Mutations in a nanobody modelled against a Paenibacillus DUF1436 family protein

The target was a DUF1436 family protein from an unclassified Paenibacillus, possibly a single domain of it: MNFDFKDVTVYVDKSNDLFFVPHGIWTVHKVTAEVNNIVELRHPYNTEELQSVIEESFKRCYSQEVDNDFPKVTAIEKHLKIKGYKKAIKNKKVVNLHWDEEGYQVTPTTYSDKKGYVHQEGNTFFLGKELNESSLAEALLKAIRLSEN

The starting nanobody, numbered sequentially along its chain, was: QVQLQESGGGLVAAGGSLRLSCAASGNTDNLFFIGWYRQAPGKERELVASILFGGGPIYADSVKGRFTISRDNAKNTVYLAMASLKPEDTAVYYCAAGDADADYSSIVYPEDIDYWGQGTQVTVSS

Modelled complex:
């Protein structure tokens, strides 16, 4: 399958532990969605570790097709062993990581009970195709500081 | 109870664009997802796109790259931006939502979804 873009949802808990949820394809229903192939990074971490985990999470996008029925619970619920999506995301920030033919983007979000996580449209970091060793890590750290839960 | 109101449907030439809106009202604090479904003549209702209140979008493979689901920062509204429209996209488009009692799998099984709008017609002429 040819996938011209990749998405990773990053959940950030109040301890600054990071949960990178790659998107992939569920072949039974022909949909793209979060897959249960989460990369976790526990605080504390340095910029080199963070950059490496971000790159791994993008590599996991569409790394294998998921030939199962669509799950009854989200990947983050299953990973944290917490029943209920709202409970699993409580007190967490979200940052969206995106890659396409124009390069990498990092978008902070704002949470509210009525709207969920809403993209902060004016605060997207556009990183282009050519990255230095820490470009994604630095953008993610800035986006986490801008994100609200 | 949750009420869903679609708007933005209409007639458009192939290659054109439309933006559908779904306004949610009522007891919306407990929603899990809001999504768009469509039903073409003689076909079953199918997922187009959905978005979790926790942020992750879900797309049918047939529309990924052409359609975008998003939320309005200022309103309790979910949008479906449709670009590069084809005659095969002709259908009634429905907004639907699941609350915290819904399984995640309800997104791909429309028969399990409890809250539906009335639908808006999209017609793409060749």
């Amino acid at each position: 399958m040819n996938f011209d873009f990749k998405d990773v949802t990053v959940y950030v808990d109040k301890s600054n532990d990071l949960f990178f949820v790659p998107h992939g394809i569920w072949t039974v229903h022909k949909v793209t969605a979060e897959v249960n192939n989460i990369v976790e990074l526990r605080h504390p971490y340095n910029t080199e570790e963070l950059q490496s985990v971000i790159e791994e999470s993008f590599k996991r996008c569409y790394s294998q097709e998921v030939d199962n029925d669509f799950p009854k619970v989200t990947a983050i619920e299953k990973h944290l062993k917490i029943k209920g999506y709202k409970k699993a995301i409580k007190n967490k920030k979200v940052v969206n990581l995106h890659w396409d033919e124009e390069g990498y983007q990092v978008t902070p979000t704002t949470y509210s009970d009525k709207k969920g996580y809403v993209h902060q449209e004016g605060n997207t970091f556009f990183l282009g195709k050519e990255l230095n060793e820490s470009s994604l890590a630095e953008a993610l750290l800035k986006a986490i500081r801008l994100s609200e839960n | 109870q949750v009420q869903l109101q679609e708007s933005g449907g209409g007639l458009v030439a192939a290659g054109g664009s439309l933006r559908l809106s779904c306004a949610a009202s009522g007891n919306t604090d407990n929603l899990f997802f809001i999504g768009w479904y469509r039903q073409a003549p003689g076909k079953e209702r199918e997922l187009v796109a959905s978005i979790l209140f926790g942020g992750g979008p879900i797309y049918a493979d047939s529309v990924k790259g052409r359609f975008t689901i998003s939320r309005d920062n200022a309103k309790n509204t979910v949008y479906l931006a449709m670009a590069s429209l084809k005659p095969e996209d002709t259908a009634v488009y429905y907004c639907a939502a699941g609350d915290a009692d819904a399984d995640y799998s309800s997104i791909v099984y429309p028969e399990d979804i409890d809250y539906w709008g009335q639908g808006t017609q999209v017609t793409v002429s060749s």

All structures and binding outcomes described here were predicted by computer, not measured.

1. The first mutant was F32→H in CDR1, where the phenylalanine lay against target T74 and Y85. It was predicted to be strongly deleterious and could not be placed reliably on the target. Histidine is smaller and more polar, and probably suited this largely nonpolar contact poorly.

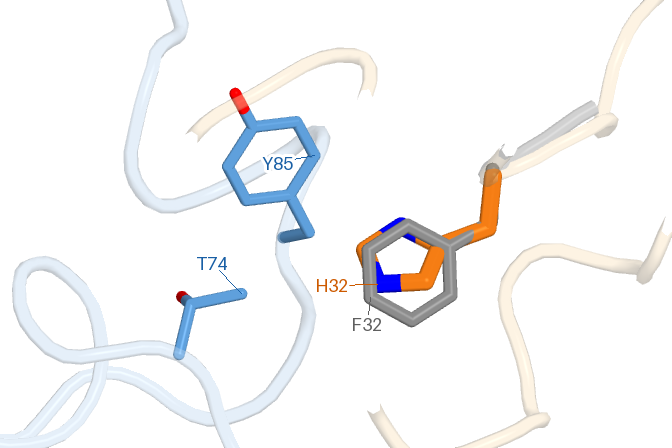
F32→H, overlaid on the earlier pose beside target T74 and Y85, with the old side chain gray, the new one orange and target residues blue. These views use one predicted model apiece and draw its polar contacts as dashes; the description keeps to bonds found in a majority of the models.

2. V108→A shortened a CDR3 side chain that touched target H29, V31 and F70. This was expected to reduce affinity. Alanine still met H29 and F70 but no longer reached V31, suggesting that valine's extra methyl groups filled useful hydrophobic space.

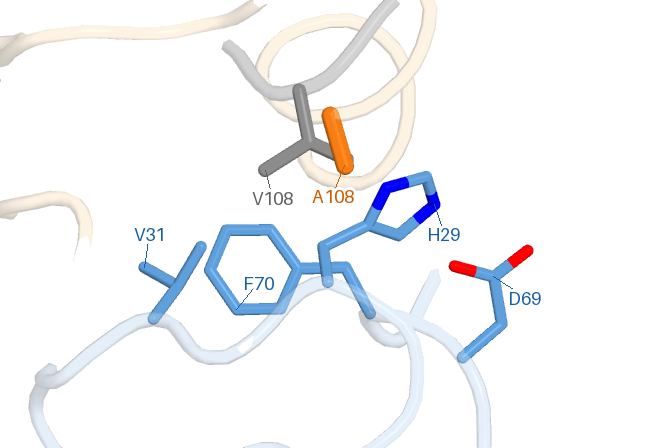
V108→A with target H29, V31, D69 and F70.

3. In CDR3, S105→E replaced a serine whose backbone hydrogen-bonded to that of target P71. A much weaker binder was expected, and no dependable binding mode emerged. A long, charged side chain may have been hard to accommodate where the two main chains ran so close.

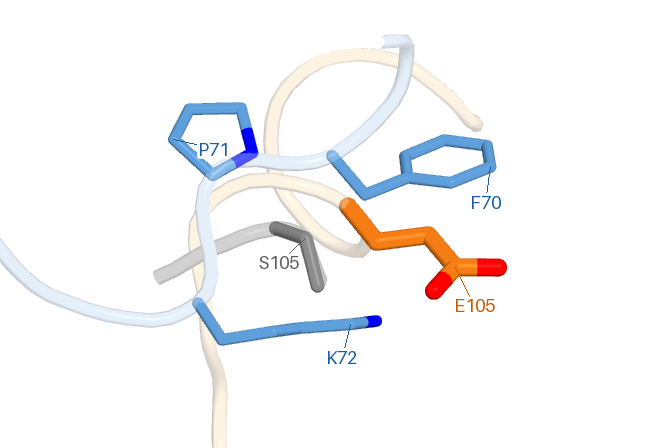
S105→E near target F70, P71 and K72.

4. D29→E/Y59→D changed two residues that hydrogen-bonded through their backbones, D29 in CDR1 to target K86 and Y59 in CDR2 to target T32. The pair was predicted to be very harmful. Both bonds survived and the glutamate touched target K114, but binder K64 lost its hydrogen bond to target Y62. These modest shifts did not explain so large an effect, and neither mutation could be singled out.

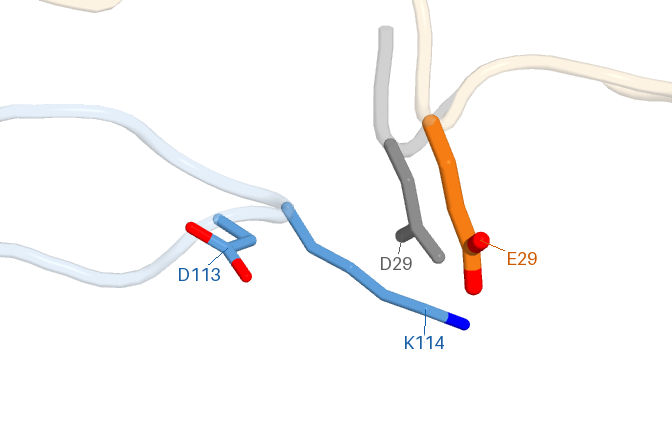
D29→E beside target D113 and K114.

5. G54→N added a side chain in CDR2, where glycine had made a backbone hydrogen bond to target Y85. The mutation was expected to enhance affinity, and the mutant became the running best. Asparagine kept that bond and also touched and hydrogen-bonded to target Y11. Binder F53 gained contact with target Y85 and I89, and binder K64 bonded to target T32. The benefit may have come from both the new amide and the closer fit of its neighbour.

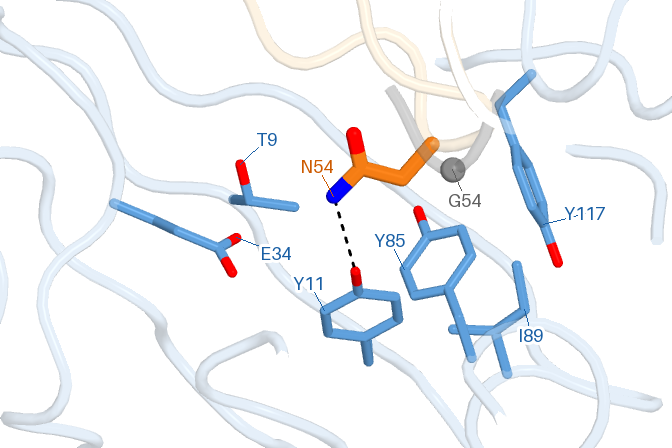
G54→N among target T9, Y11, E34, Y85, I89 and Y117.

6. F53→Y/G55→P was made in CDR2 of the N54 design. F53 touched target Y85, K86, I89, Y111, D113, K115 and G116 and paired its backbone with Y117, while G55 only grazed Y117 and H119. The mutant was predicted to be deleterious. Tyrosine kept the backbone bond but lay only against target K114 to G116, and proline met T9, V94 and Y117. Binder I58 gained target V31, whereas binder N54 lost its bond to Y11. Either the added hydroxyl or the stiffer loop could have drawn the ring away from the helix bearing Y85.

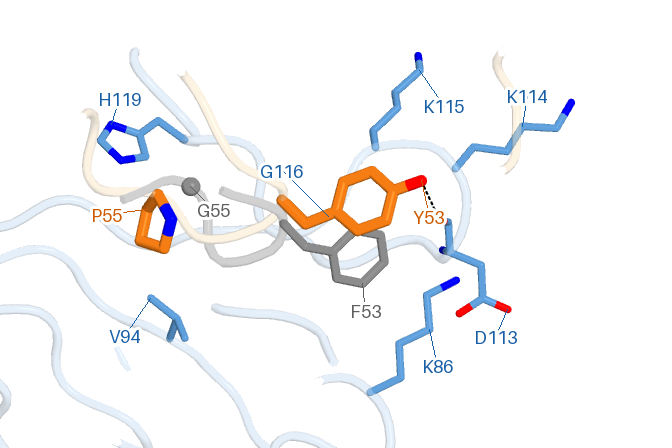
F53→Y/G55→P with target K86, V94, D113 to G116 and H119.

7. P57→R replaced a CDR2 proline in faint contact with target D7, H23, T32 and A33. Affinity was expected to fall. Arginine nevertheless formed a hydrogen bond to target H119 and a salt bridge with E121. Binder N30 and G55 gained bonds to target K86 and H119 respectively, while binder K64 lost its bond to T32. The contacts did not account for the result, although proline's rigidity may have helped to shape the loop.

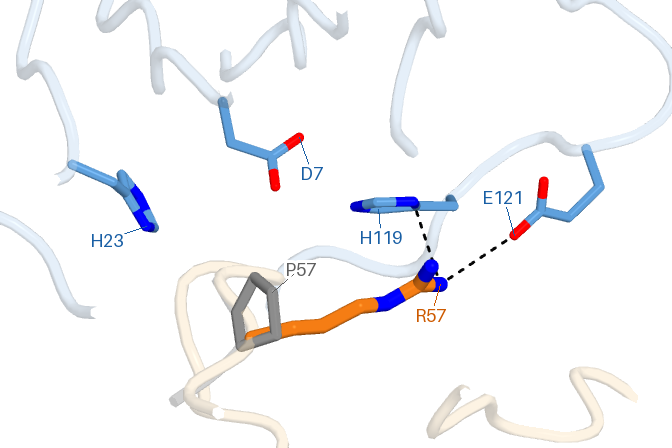
P57→R with target D7, H23, H119 and E121.

8. Y109→M removed a CDR3 tyrosine that rested against target H29 and D69 and hydrogen-bonded to both. The change was predicted to be severely harmful, and the position of the nanobody became uncertain. Methionine has neither a ring nor a hydroxyl, so it presumably could not serve these two polar loop residues.

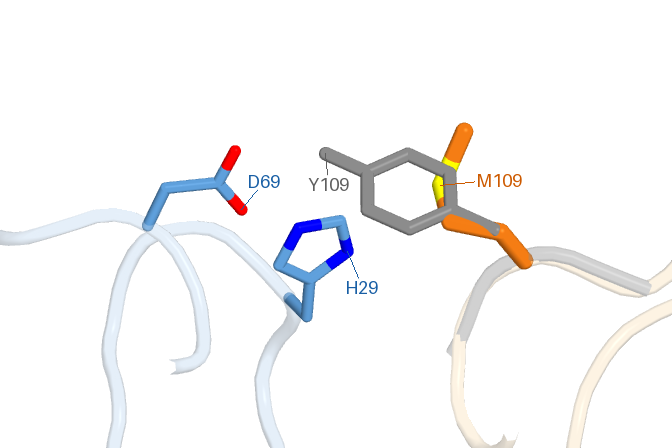
Y109→M, overlaid on the earlier pose, with target H29 and D69.

9. Y104→P altered a CDR3 residue that touched target E34 and the loop from F70 to T74, with a backbone-to-backbone hydrogen bond to K72. This mutant was expected to be a far weaker binder and yielded no trustworthy complex. Proline lacks an amide hydrogen and constrains the main chain, which probably disrupted the pairing with the loop.

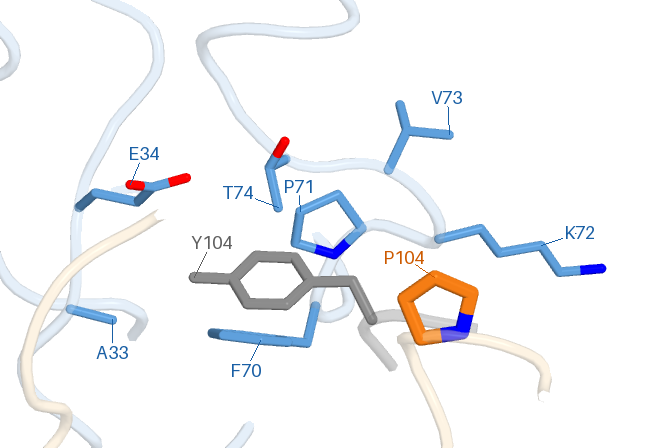
Y104→P, overlaid on the earlier pose, with target A33, E34 and F70 to T74.

10. D29→H exchanged the CDR1 aspartate, which in the running best touched target D113 and bonded through its backbone to K86. A large reduction in affinity was predicted. Histidine retained the bond but lay against target K114 instead of D113, as glutamate had in mutant 4. A short acidic side chain may fit best beside these lysines, though the contacts gave no clear cause.

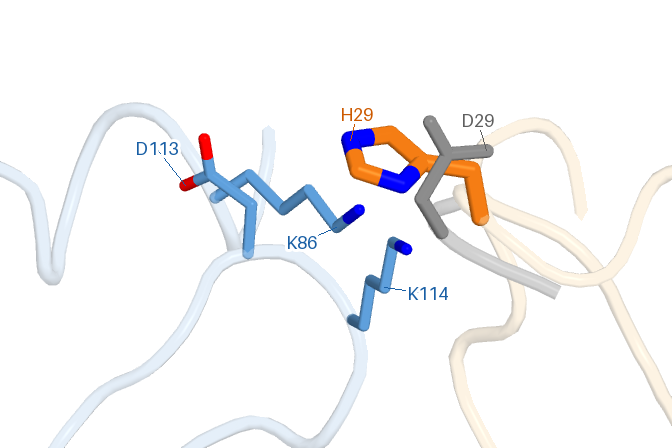
D29→H with target K86, D113 and K114.

11. F53→I/D103→E combined a mutation of the CDR2 ring, lodged between the target's Y85 helix and its Y111 to G116 segment, with one of a CDR3 aspartate touching target K72. Together they were predicted to be highly deleterious, and no reliable arrangement was found. Isoleucine would cover less surface and glutamate would shift the charge, but this mutant could not separate the two effects.

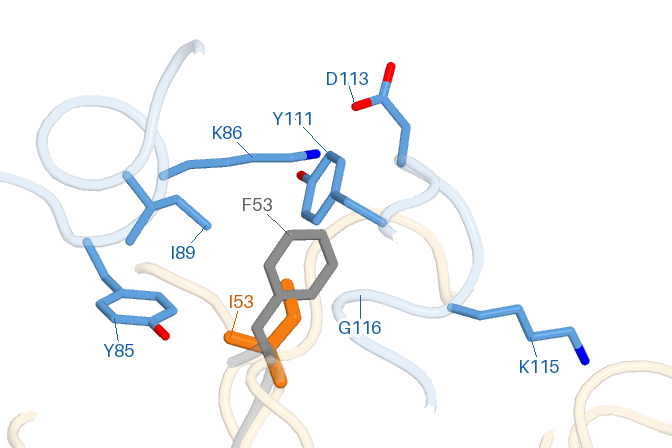
F53→I among target Y85, K86, I89, Y111, D113, K115 and G116.

12. Y109→E put an acid in place of the tyrosine bonded to target H29 and D69. It was expected to reduce affinity sharply, and the model settled on no credible complex. Glutamate can accept hydrogen bonds, but it lacks the ring and would probably be repelled by D69.

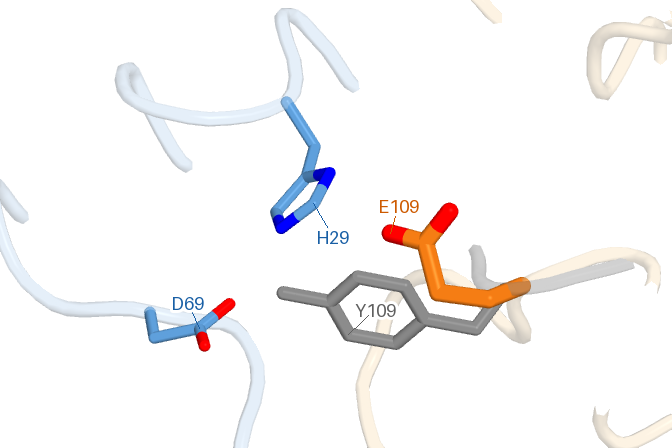
Y109→E, overlaid on the earlier pose, with target H29 and D69.

13. Y104→L substituted an aliphatic side chain for the tyrosine lying by target E34 and along F70 to T74. The mutation was predicted to be neutral and was not carried forward. Leucine lost E34 but kept the loop contacts and the backbone bond to K72, and binder I58 gained target F70. Taken with the proline mutant, this suggested that hydrophobic bulk and an ordinary backbone mattered more here than aromaticity.

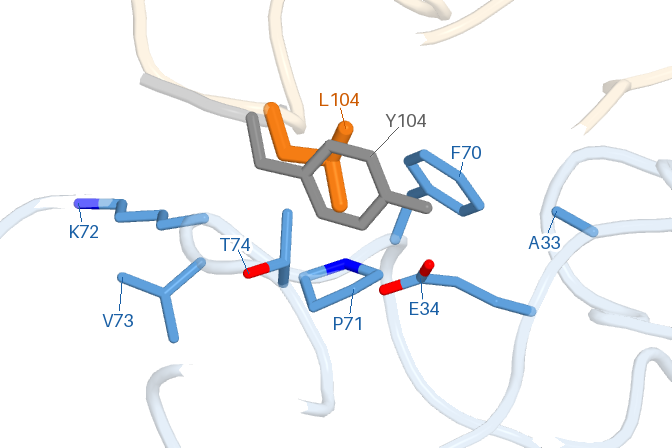
Y104→L with target A33, E34 and F70 to T74.

14. D103→E, now on its own, lengthened the acid touching target K72 by one methylene. It was predicted to be very harmful, with no well-defined placement on the target. Since the charge was unchanged, aspartate's shorter reach or its influence on CDR3 shape probably mattered. This mutation could also have accounted for mutant 11, leaving the effect of F53→I unknown.

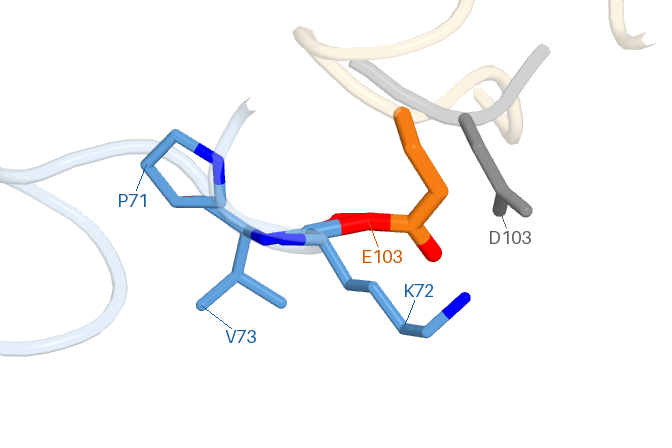
D103→E near target P71, K72 and V73.

15. Y109→L placed a branched hydrophobic residue where tyrosine had engaged target H29 and D69. The expected result was a much weaker binder, whose orientation remained unresolved. Leucine's side chain cannot hydrogen-bond, and nonpolar bulk alone was apparently insufficient at this site.

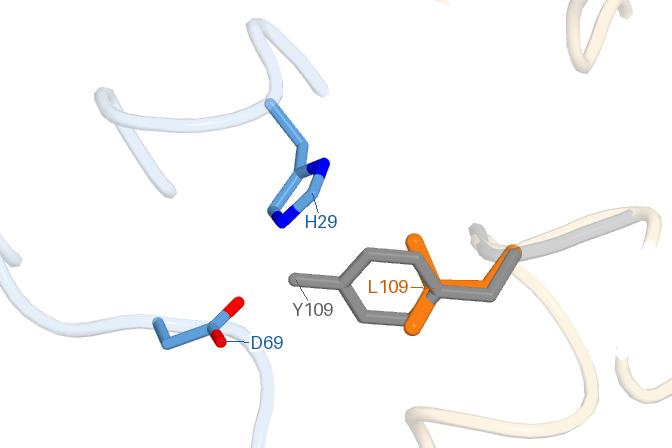
Y109→L, overlaid on the earlier pose, with target H29 and D69.

16. Y109→R offered target H29 and D69 a positive charge in place of the tyrosine. This was predicted to be strongly deleterious, and no convincing complex formed. Arginine could in principle pair with D69, so the four substitutions together pointed to a need for tyrosine's rigid ring and precisely placed hydroxyl.

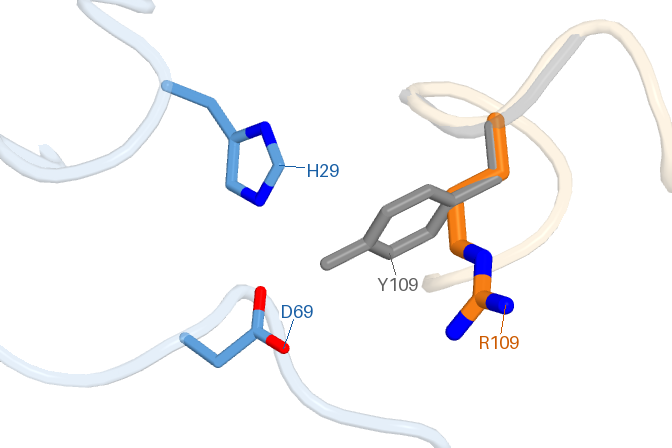
Y109→R, overlaid on the earlier pose, with target H29 and D69.

17. G56→S changed a CDR2 glycine that had no persistent contact with the target. The mutation was predicted to be beneficial and joined N54 in the running best. Serine hydrogen-bonded to target H23 and E34 and nestled against the latter. Binder N54 added bonds to target E34 and Y85, although binder F53 lost D113 and K115. The small hydroxyl probably supplied a partner for polar strand residues without crowding them.

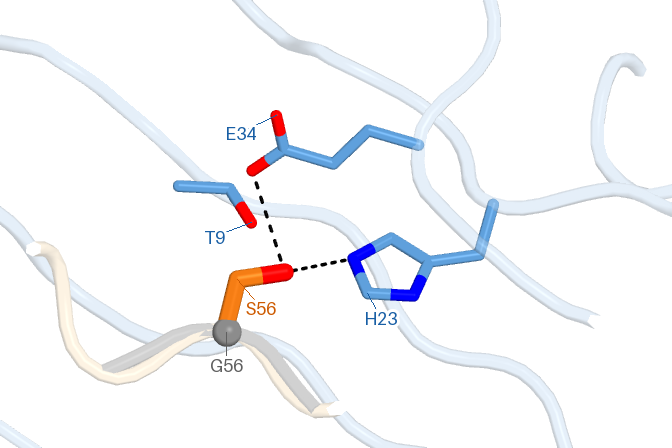
G56→S with target T9, H23 and E34.

18. I34→T/N54→G changed a CDR1 isoleucine with no lasting target contact and reverted the CDR2 asparagine, which hydrogen-bonded to target Y11, E34 and Y85. The mutant was expected to be a stronger binder and became the running best. Threonine likewise stayed off the target, and glycine kept only the backbone bond to Y85. Binder L52 gained target Y85, while binder F53, Y59 and N73 lost target I89, F5 and V118 respectively. The contacts did not explain the gain, and neither mutation could be credited alone. Serine 56 may have made the asparagine dispensable, or threonine may have adjusted the loops indirectly.

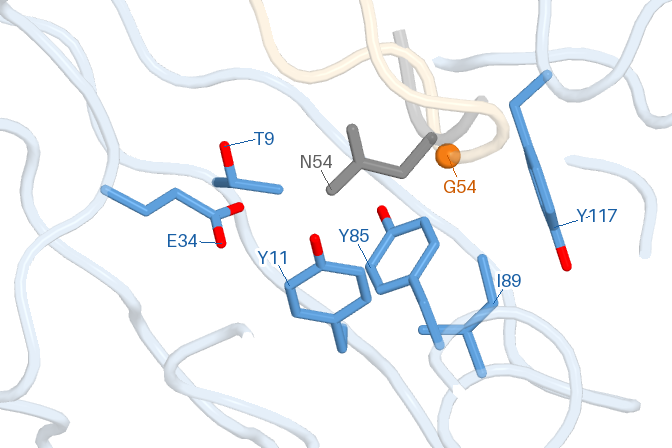
N54→G among target T9, Y11, E34, Y85, I89 and Y117.

The best design overall differed from the start only by I34→T/G56→S and was expected to be a much stronger binder, with a confidently modelled interface. Its sequence was: QVQLQESGGGLVAAGGSLRLSCAASGNTDNLFFTGWYRQAPGKERELVASILFGGSPIYADSVKGRFTISRDNAKNTVYLAMASLKPEDTAVYYCAAGDADADYSSIVYPEDIDYWGQGTQVTVSS

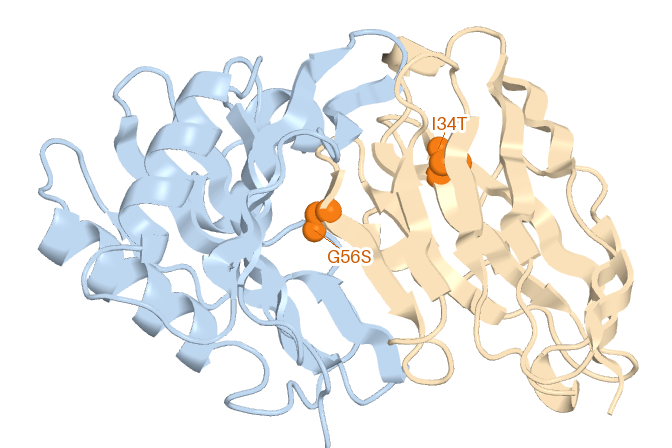
The final complex, with the target pale blue, the binder pale orange and the side chains that differ from the start as orange spheres.

The predictions favored a binder that engages the target's D69 to T74 loop with CDR3. This meant aspartate at binder position 103 beside target K72, tyrosine or leucine at 104, a small serine at 105, valine rather than alanine at 108, and tyrosine at 109 for target H29 and D69. Around target Y85 and K86, they favored phenylalanine at binder position 32 and aspartate at 29, and probably phenylalanine at 53, which was never changed alone. In CDR2 they preferred proline at 57 and a small hydroxyl at 56, which finally bonded to target T9, H23 and E34. Asparagine at 54 helped initially, but glycine there with threonine at 34 fared better once serine 56 was present. Backbone pairing of binder Y59 and D61 with target T32 and K30 also persisted in the final model. The changes to avoid were longer acids at 103 and 105, proline at 104, histidine at 29 or 32, and every tested replacement of Y109. Extra polar contacts alone, as arginine at 57 showed, did not ensure higher predicted affinity.